The target is a DRTGG domain-containing protein.

Target sequence: MGLTLSEVCEILEAEVFVGKEKMDRPFEAGFAADLMSDLLHLPTSGALLLSGLNNIQVLKSSVISGVGGVVLVRGKRPSKELIEEAEKHGLPLLATTFTMFTSCGRLFREGLRGVEDRL

Starting minibinder sequence: DMELYRFYVDVFKGYSNSKLERIRRPLYKRMKELQAIGDDRADDIKFRIFIALYAIKMVLEALR

Structure prediction before any mutation:
């Protein structure tokens, strides 16, 4: 019925930048987004966000919208500023070298659903 | 940031659904225009618009 952050990390072969103490956090749903407007029309609370952008304003918007964790794809490494902002809010921040499609596909295969199922 | 969000929620709770929609549409249009330009100088403005739009969303959803 979803994945823990630990399982997400294993499935995506991810590096954990923030949230090592939250590895038991459950995620039933995920979504991919690069724009703040995407966060407005999706039921994002508690969801896992996959993003190709290392952008502080997208992260801040994720906090406001209640996103439960963030995975950066395509080998994007978070800046120090991004890590500090995520730490401030206790928002898990991971990175994977997988592309967006592969990352989403691996997670979906393992039981993560889309946020659309909440609509 | 969270303070601004809570401020907007408190203000918007007093608005009718029709007034919220009248505010929402131009704000959303403006955000999309700013996103299309891709100018980093607009990032703070986009974020402030996002906070207002998200507050409107949450007020409207609470009324269901």

All structures and binding changes here are computed predictions, not measurements.

## Trial 1: Positions 1 and 53

Problem: How does the starting binder fare with serine in place of both Asp1 and Leu53?

Solution: It suffers a large predicted loss and cannot be placed reliably on the target. Asp1 only grazes target Ile64, while Leu53, on binder helix 3, rests against target Leu40. Losing that hydrophobic contact is the likelier cause, though neither substitution is tested alone. The start remains the parent sequence, the best design so far, on which each trial builds.

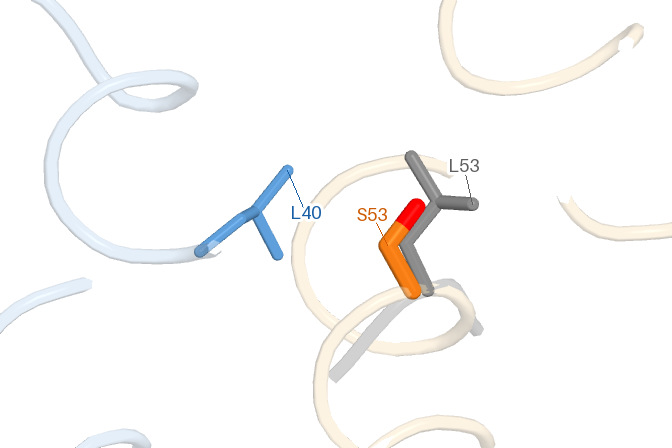
Serine in place of Leu53, overlaid on the parent pose near target Leu40, with the old side chain gray, the new orange and the target blue. These views use one predicted model apiece and draw its polar contacts as dashes; the text goes by what most predictions agree on, which may be fewer bonds.

## Trial 2: Position 35

Problem: What does glutamate in place of Gln35 do on binder helix 2?

Solution: Predicted affinity is higher. Glutamate keeps glutamine's hydrogen bonds to target Ser37 and the backbone of Met36 and Ser37, and adds packing against target Leu35. Binder Lys32 also gains a hydrogen bond to Ser37. A carboxylate plausibly suits the exposed backbone amides where this target helix begins. Glu35 joins the parent sequence.

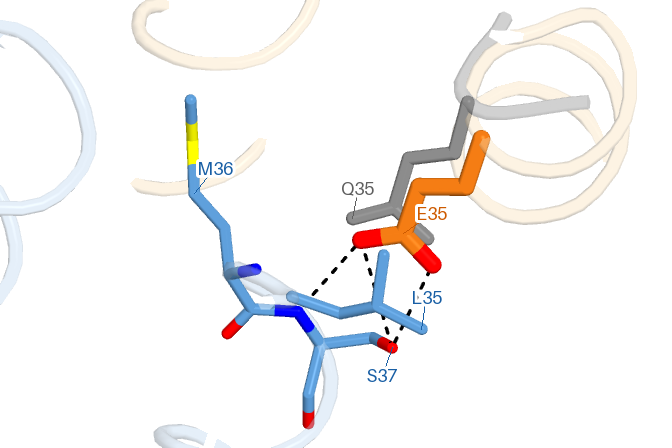
Glutamate in place of Gln35, with target Leu35, Met36 and Ser37.

## Trial 3: Positions 50 and 53

Problem: What follows from alanine in place of Phe50 and valine in place of Leu53?

Solution: The variant is far inferior by the score, with no dependable pose. In the parent sequence, Phe50 lies against target Met36, Leu39, Leu40, Ser61 and Ile64, and Leu53 also meets Leu40. Shrinking both probably leaves this largely hydrophobic patch poorly covered.

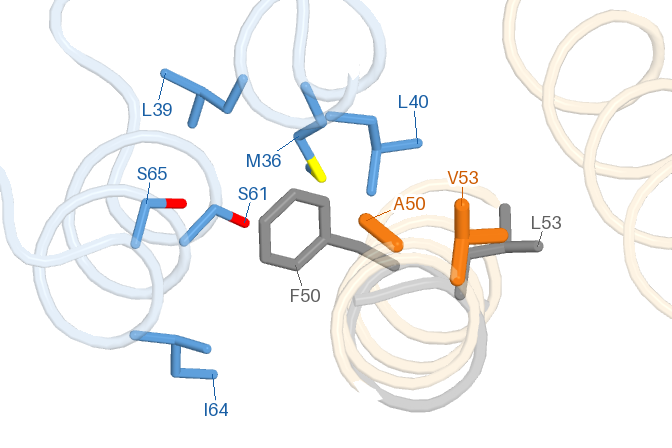
Alanine and valine in place of Phe50 and Leu53, overlaid on the parent pose near target Met36, Leu39, Leu40 and Ile64.

## Trial 4: Position 43

Problem: How does methionine in place of Asp43 fare on binder helix 3?

Solution: It is predicted to diminish binding. Methionine touches target Gln57, as aspartate does, and finds no new partner, while binder Glu35 loses its hydrogen bond to the backbone of target Met36. The parent sequence is unchanged.

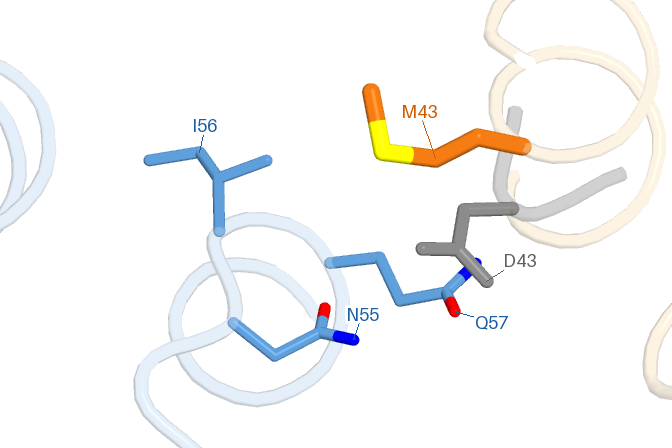
Methionine in place of Asp43, with target Asn55, Ile56 and Gln57.

## Trial 5: Position 31

Problem: What comes of leucine in place of Met31 on binder helix 2?

Solution: Predicted affinity is about the same. Either hydrophobic side chain leans on target Ser37, and a hydrogen bond between binder Asp44 and target Gln57 disappears without evident cost. The substitution is not carried forward from this trial.

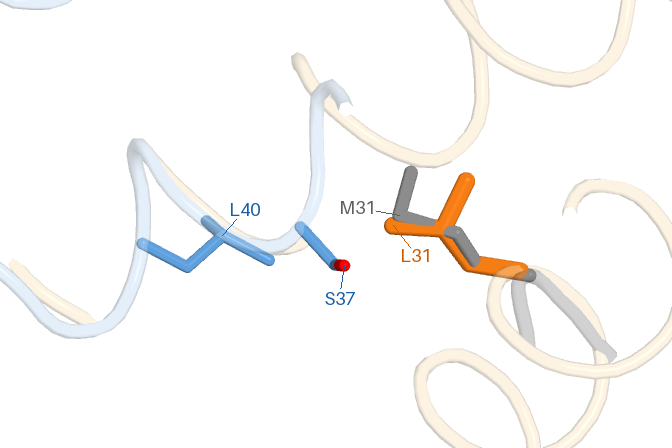
Leucine in place of Met31, with target Ser37 and Leu40.

## Trial 6: Position 64

Problem: What happens with glutamine in place of Arg64, the binder's last residue?

Solution: The result is a predicted loss. Neither residue holds a steady contact with the target, yet the pose shifts: binder Met2 and Tyr5 leave target Ile64, and binder Met31 leaves target Ser37. The contacts do not explain this movement. Arg64 stays.

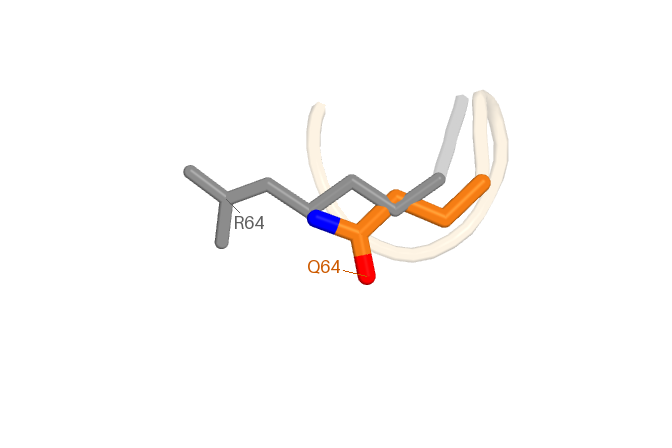
Glutamine in place of Arg64, with the old binder overlaid on the new pose and no target residue near enough to draw.

## Trial 7: Position 46

Problem: How does arginine in place of Lys46 suit binder helix 3?

Solution: It is inferior by the score. Both residues touch target Met36. Binder Tyr28 and Met31 gain contacts with target Ser37 and Leu40, respectively, but binder Glu35 loses its hydrogen bonds to the target backbone. The bulkier guanidinium group may disturb that neighboring site.

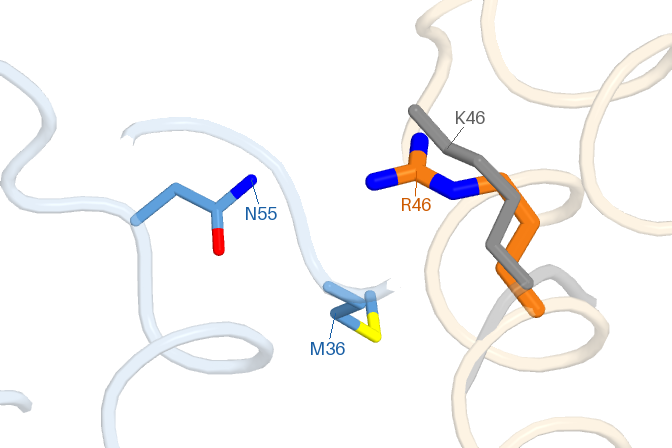
Arginine in place of Lys46, with target Met36 and Asn55.

## Trial 8: Position 28

Problem: What is the effect of glutamine in place of Tyr28 on binder helix 2?

Solution: Predicted affinity is far lower, and no trustworthy pose emerges. Tyr28 lies against target Leu40 and His41 and hydrogen-bonds to the histidine. Glutamine can form hydrogen bonds too, but presumably cannot replace the ring's reach and broad surface.

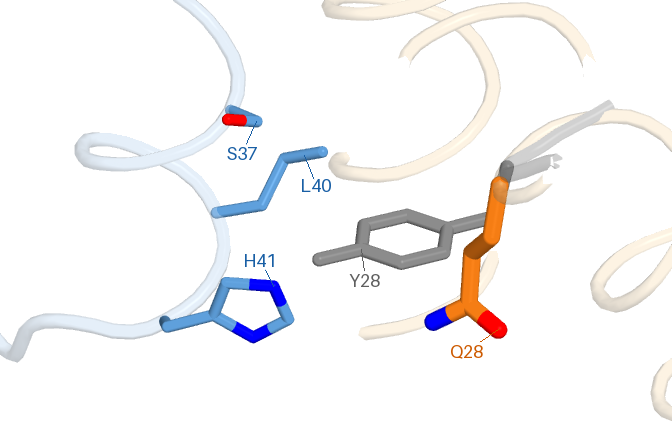
Glutamine in place of Tyr28, overlaid on the parent pose near target Ser37, Leu40 and His41.

## Trial 9: Position 46

Problem: What does glycine in place of Lys46 do?

Solution: It is predicted to boost binding. Unlike lysine, glycine scarcely reaches target Met36. Binder Met31 gains contact with target Leu40, while binder Asp44 loses its hydrogen bond to target Gln57. Together with the arginine result, this suggests that bulk here gets in the way, enough to outweigh glycine's usual cost to a helix. Gly46 enters the parent sequence.

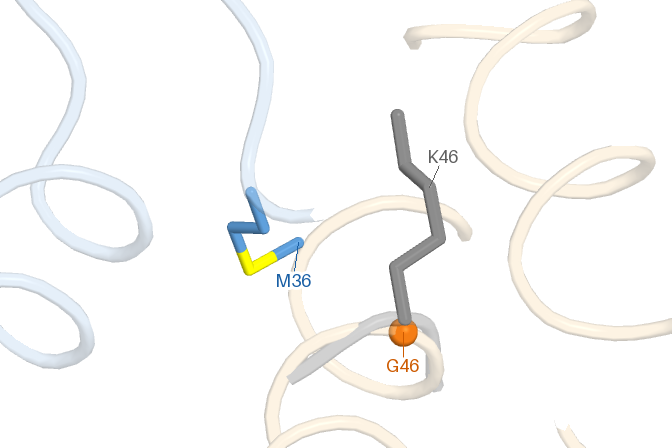
Glycine in place of Lys46, with target Met36.

## Trial 10: Position 1

Problem: How does the binder respond to methionine in place of Asp1?

Solution: The two are about level by the score. Aspartate forms a salt bridge with target Lys60 but sits near the like charge of target Glu85. Methionine instead contacts target Lys60, Val63, Ile64 and His89, while binder Met2 lets go of Ile64. These trades appear to cancel, and Asp1 stays.

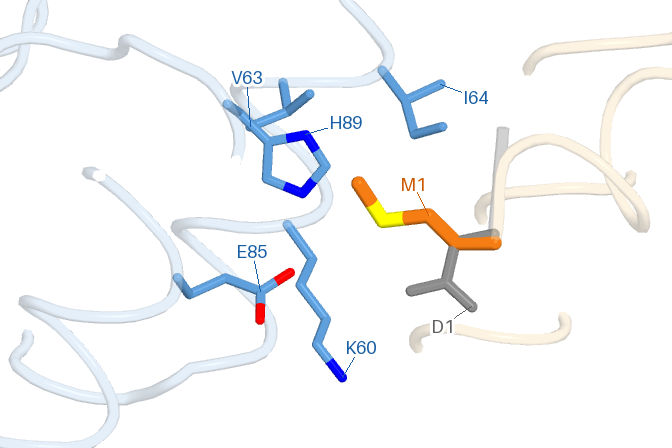
Methionine in place of Asp1, with target Lys60, Val63, Ile64, Glu85 and His89.

## Trial 11: Position 43

Problem: How does methionine in place of Asp43 fare in the current parent sequence?

Solution: It brings a predicted gain. Methionine now reaches target Met36 as well as Gln57, and binder Asp44 regains its hydrogen bond to Gln57. The only sequence difference from trial 4 is Gly46, so removing the lysine one helical turn away probably opens room for the two methionines to meet. Met43 is carried forward.

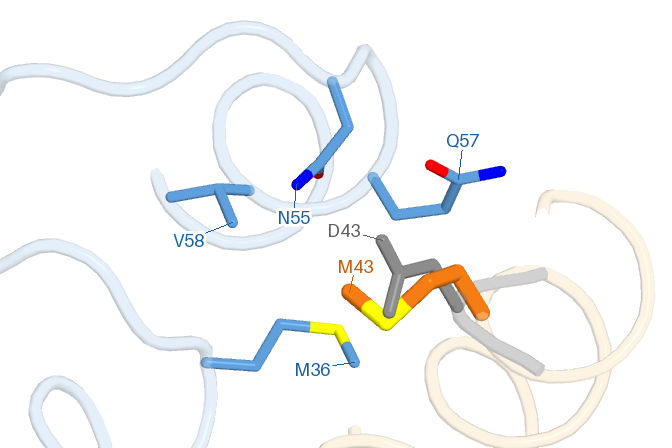
Methionine in place of Asp43, with target Met36, Asn55, Gln57 and Val58.

## Trial 12: Positions 50 and 54

Problem: What results from tyrosine in place of Phe50 and histidine in place of Tyr54 on binder helix 3?

Solution: There is a large predicted loss, and the binder's placement becomes uncertain. Phe50 covers the hydrophobic patch, while Tyr54 contacts target Leu40, Ile64 and Ser65 and hydrogen-bonds to the Ser65 backbone. More polar rings may suit this surface poorly, but the two effects cannot be separated.

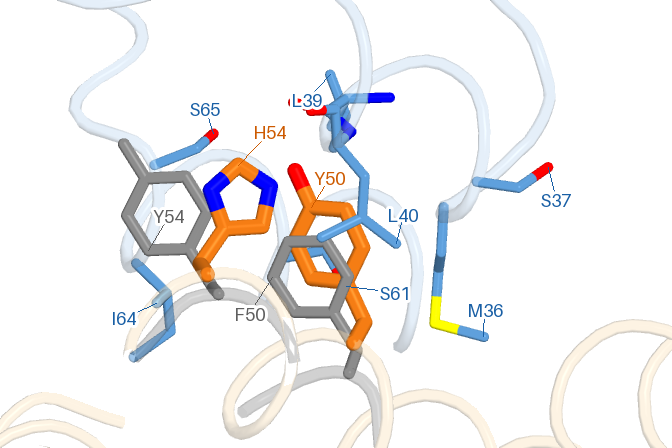
Tyrosine and histidine in place of Phe50 and Tyr54, overlaid on the parent pose near target Met36, Leu40, Ile64 and Ser65.

## Trial 13: Position 44

Problem: What happens with threonine in place of Asp44 on binder helix 3?

Solution: Predicted affinity is lower. Both residues hydrogen-bond to target Gln57, so the contacts offer no explanation. The missing charge or threonine's branched shape might matter. Asp44 stays.

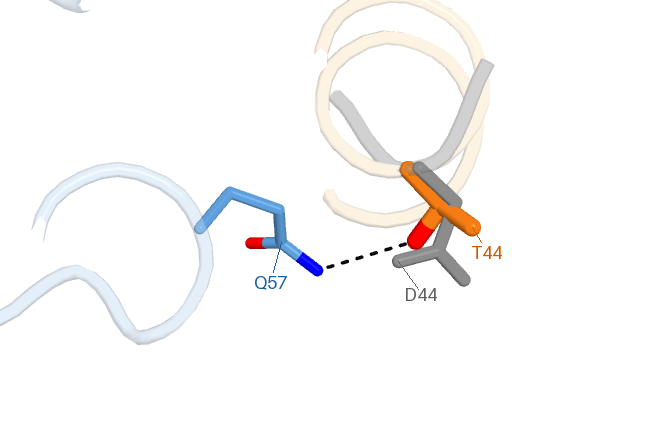
Threonine in place of Asp44, with target Gln57.

## Trial 14: Position 50

Problem: How does leucine in place of Phe50 perform?

Solution: It is far inferior by the score. Leucine still meets target Met36, Leu40 and Ser61 but misses Leu39 and Ile64. Binder Met2 also leaves Ile64, and binder Lys57 loses a hydrogen bond to the backbone of target Leu42, although binder Tyr54 gains one to that of Leu39. Hydrophobicity alone seems insufficient without the ring's breadth.

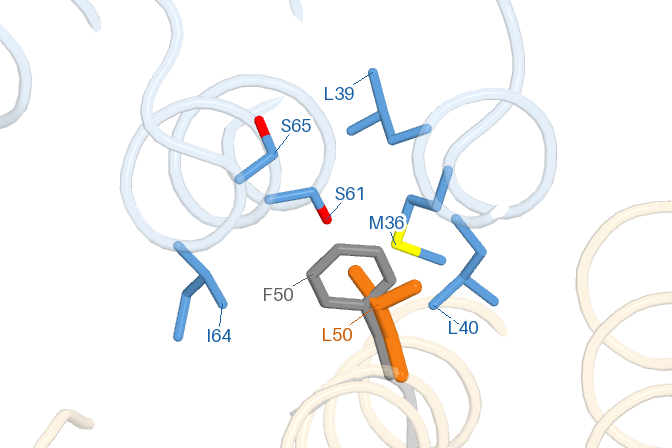
Leucine in place of Phe50, with target Met36, Leu39, Leu40, Ser61 and Ile64.

## Trial 15: Position 57

Problem: What does glutamate in place of Lys57 do on binder helix 3?

Solution: It is predicted to diminish binding sharply, leaving no reliable pose. Lysine rests on target Leu40 and donates hydrogen bonds to the backbone of Leu40 and Leu42. Glutamate cannot donate these bonds, and the carbonyl oxygens at the end of this target helix would probably repel it.

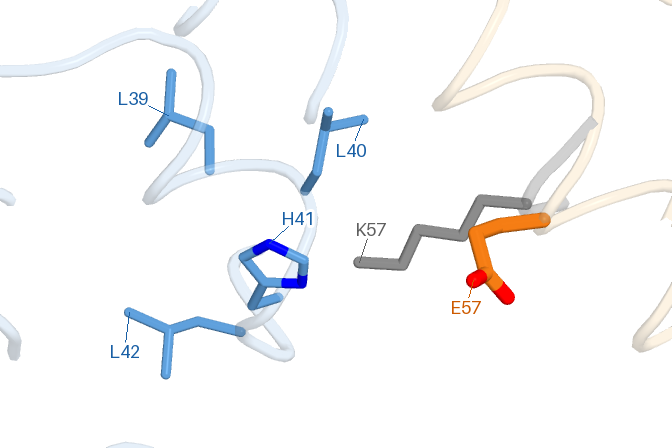
Glutamate in place of Lys57, overlaid on the parent pose near target Leu39, Leu40, His41 and Leu42.

## Trial 16: Positions 31 and 63

Problem: What comes of leucine in place of Met31 together with asparagine in place of Leu63?

Solution: The pair is superior by the score. Leu31 keeps the contact with target Ser37 but gives up Leu40. Position 63, at the end of binder helix 3, has no lasting target contact before or after. Binder Asp1 no longer sits near target Glu85, which may ease repulsion. Leu31 alone is neutral in trial 5, but in a different parent sequence, so neither substitution can take the credit. Both are kept.

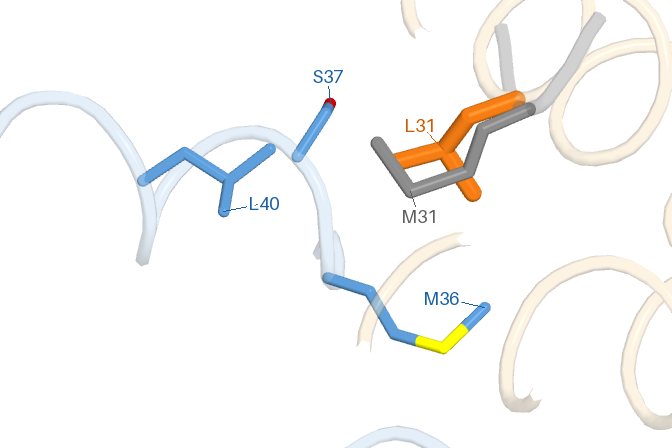
Leucine in place of Met31, with target Met36, Ser37 and Leu40.

## Trial 17: Position 47

Problem: How does tyrosine in place of Phe47 suit binder helix 3?

Solution: Predicted binding is essentially unchanged. Both rings lie against target Met36, Gln57, Lys60, Ser61 and Ile64, and the added hydroxyl makes no hydrogen bond to the target. The parent sequence keeps Phe47.

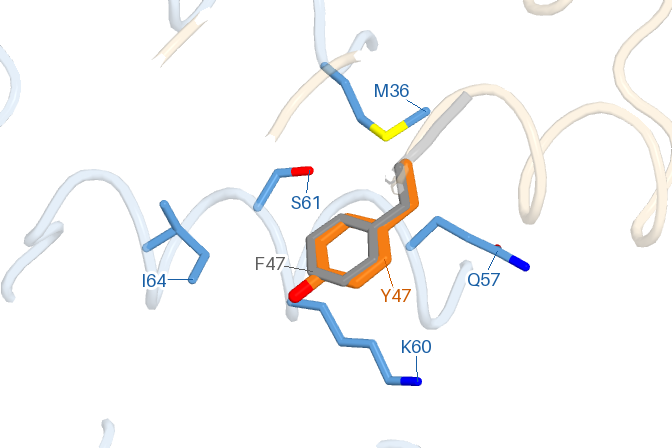
Tyrosine in place of Phe47, with target Met36, Gln57, Lys60, Ser61 and Ile64.

## Trial 18: Position 54

Problem: What is the effect of tryptophan in place of Tyr54?

Solution: The variant is comparable by the score. Tryptophan still covers target Leu40, Ile64 and Ser65, without the hydrogen bond to the Ser65 backbone. Binder Lys57 loses its packing against Leu40 and its bond to the backbone of target Leu42, and binder Asp1 again nears target Glu85. The larger ring may compensate. Tyr54 stays.

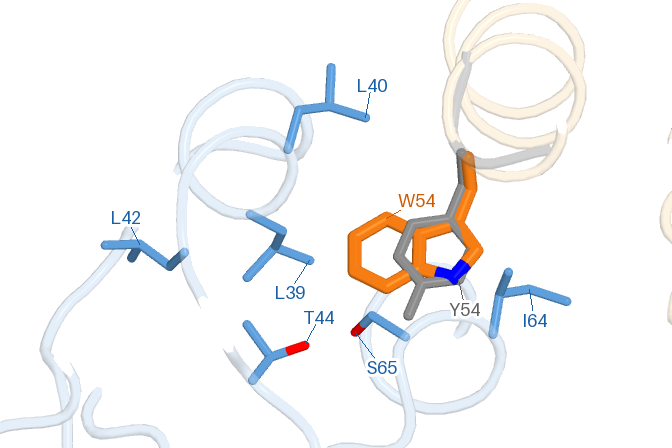
Tryptophan in place of Tyr54, with target Leu40, Leu42, Ile64 and Ser65.

## Trial 19: Position 43

Problem: What follows from valine in place of Met43?

Solution: It gives a predicted loss. Valine touches target Gln57 but seems too short to reach Met36, and binder Asp40 and Asp44 lose their hydrogen bonds to Gln57. New contacts from binder Asp1, Lys32 and Ile51 to target Lys60, Ser37 and Ile64, respectively, do not make up the difference. Met43 stays.

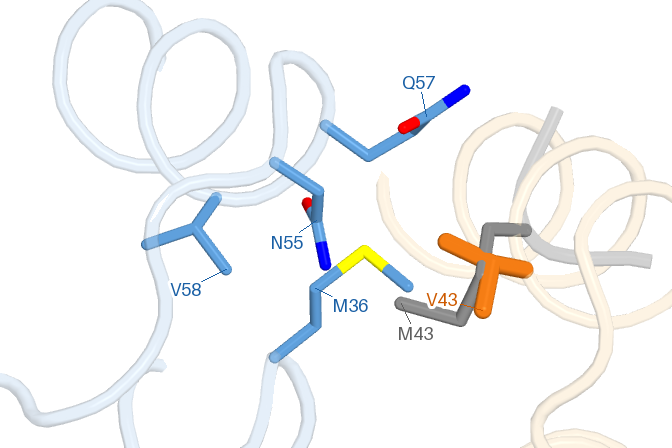
Valine in place of Met43, with target Met36, Asn55, Gln57 and Val58.

## What the predictions favor

The best design overall comes from trial 16. It carries Leu31, Glu35, Met43, Gly46 and Asn63, is far superior to the start by the score, and has a confidently predicted interface.

Final sequence: DMELYRFYVDVFKGYSNSKLERIRRPLYKRLKELEAIGDDRAMDIGFRIFIALYAIKMVLEANR

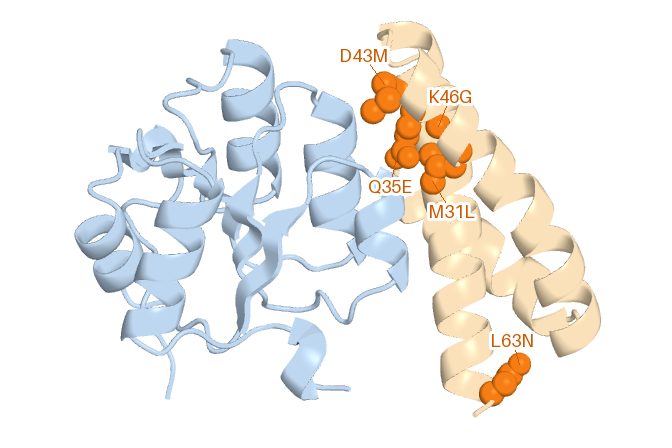
The final complex, with the target pale blue, the binder pale orange and side chains that differ from the start as orange spheres.

The predictions favor aromatic rings at binder positions 47, 50 and 54, spread over the target surface around Met36, Leu40 and Ile64. Position 50 prefers phenylalanine, while 47 accepts phenylalanine or tyrosine and 54 accepts tyrosine or tryptophan. Binder Tyr28 is strongly favored against target Leu40 and His41. Binder Leu53 probably helps too, although it is only changed alongside other residues.

Around this core, the favored binder charges complement the target backbone: glutamate at 35 where a target helix begins, and lysine at 57 where it ends. Aspartate at 44 suits target Gln57, and methionine at 43 helps when paired with glycine at 46, but not with lysine there.

On the binder, the predictions argue against bulk at 46, removing the ring at 28 or 50, and a negative charge at 57. They also caution against assuming that a residue without steady contacts, such as Arg64, is free to change.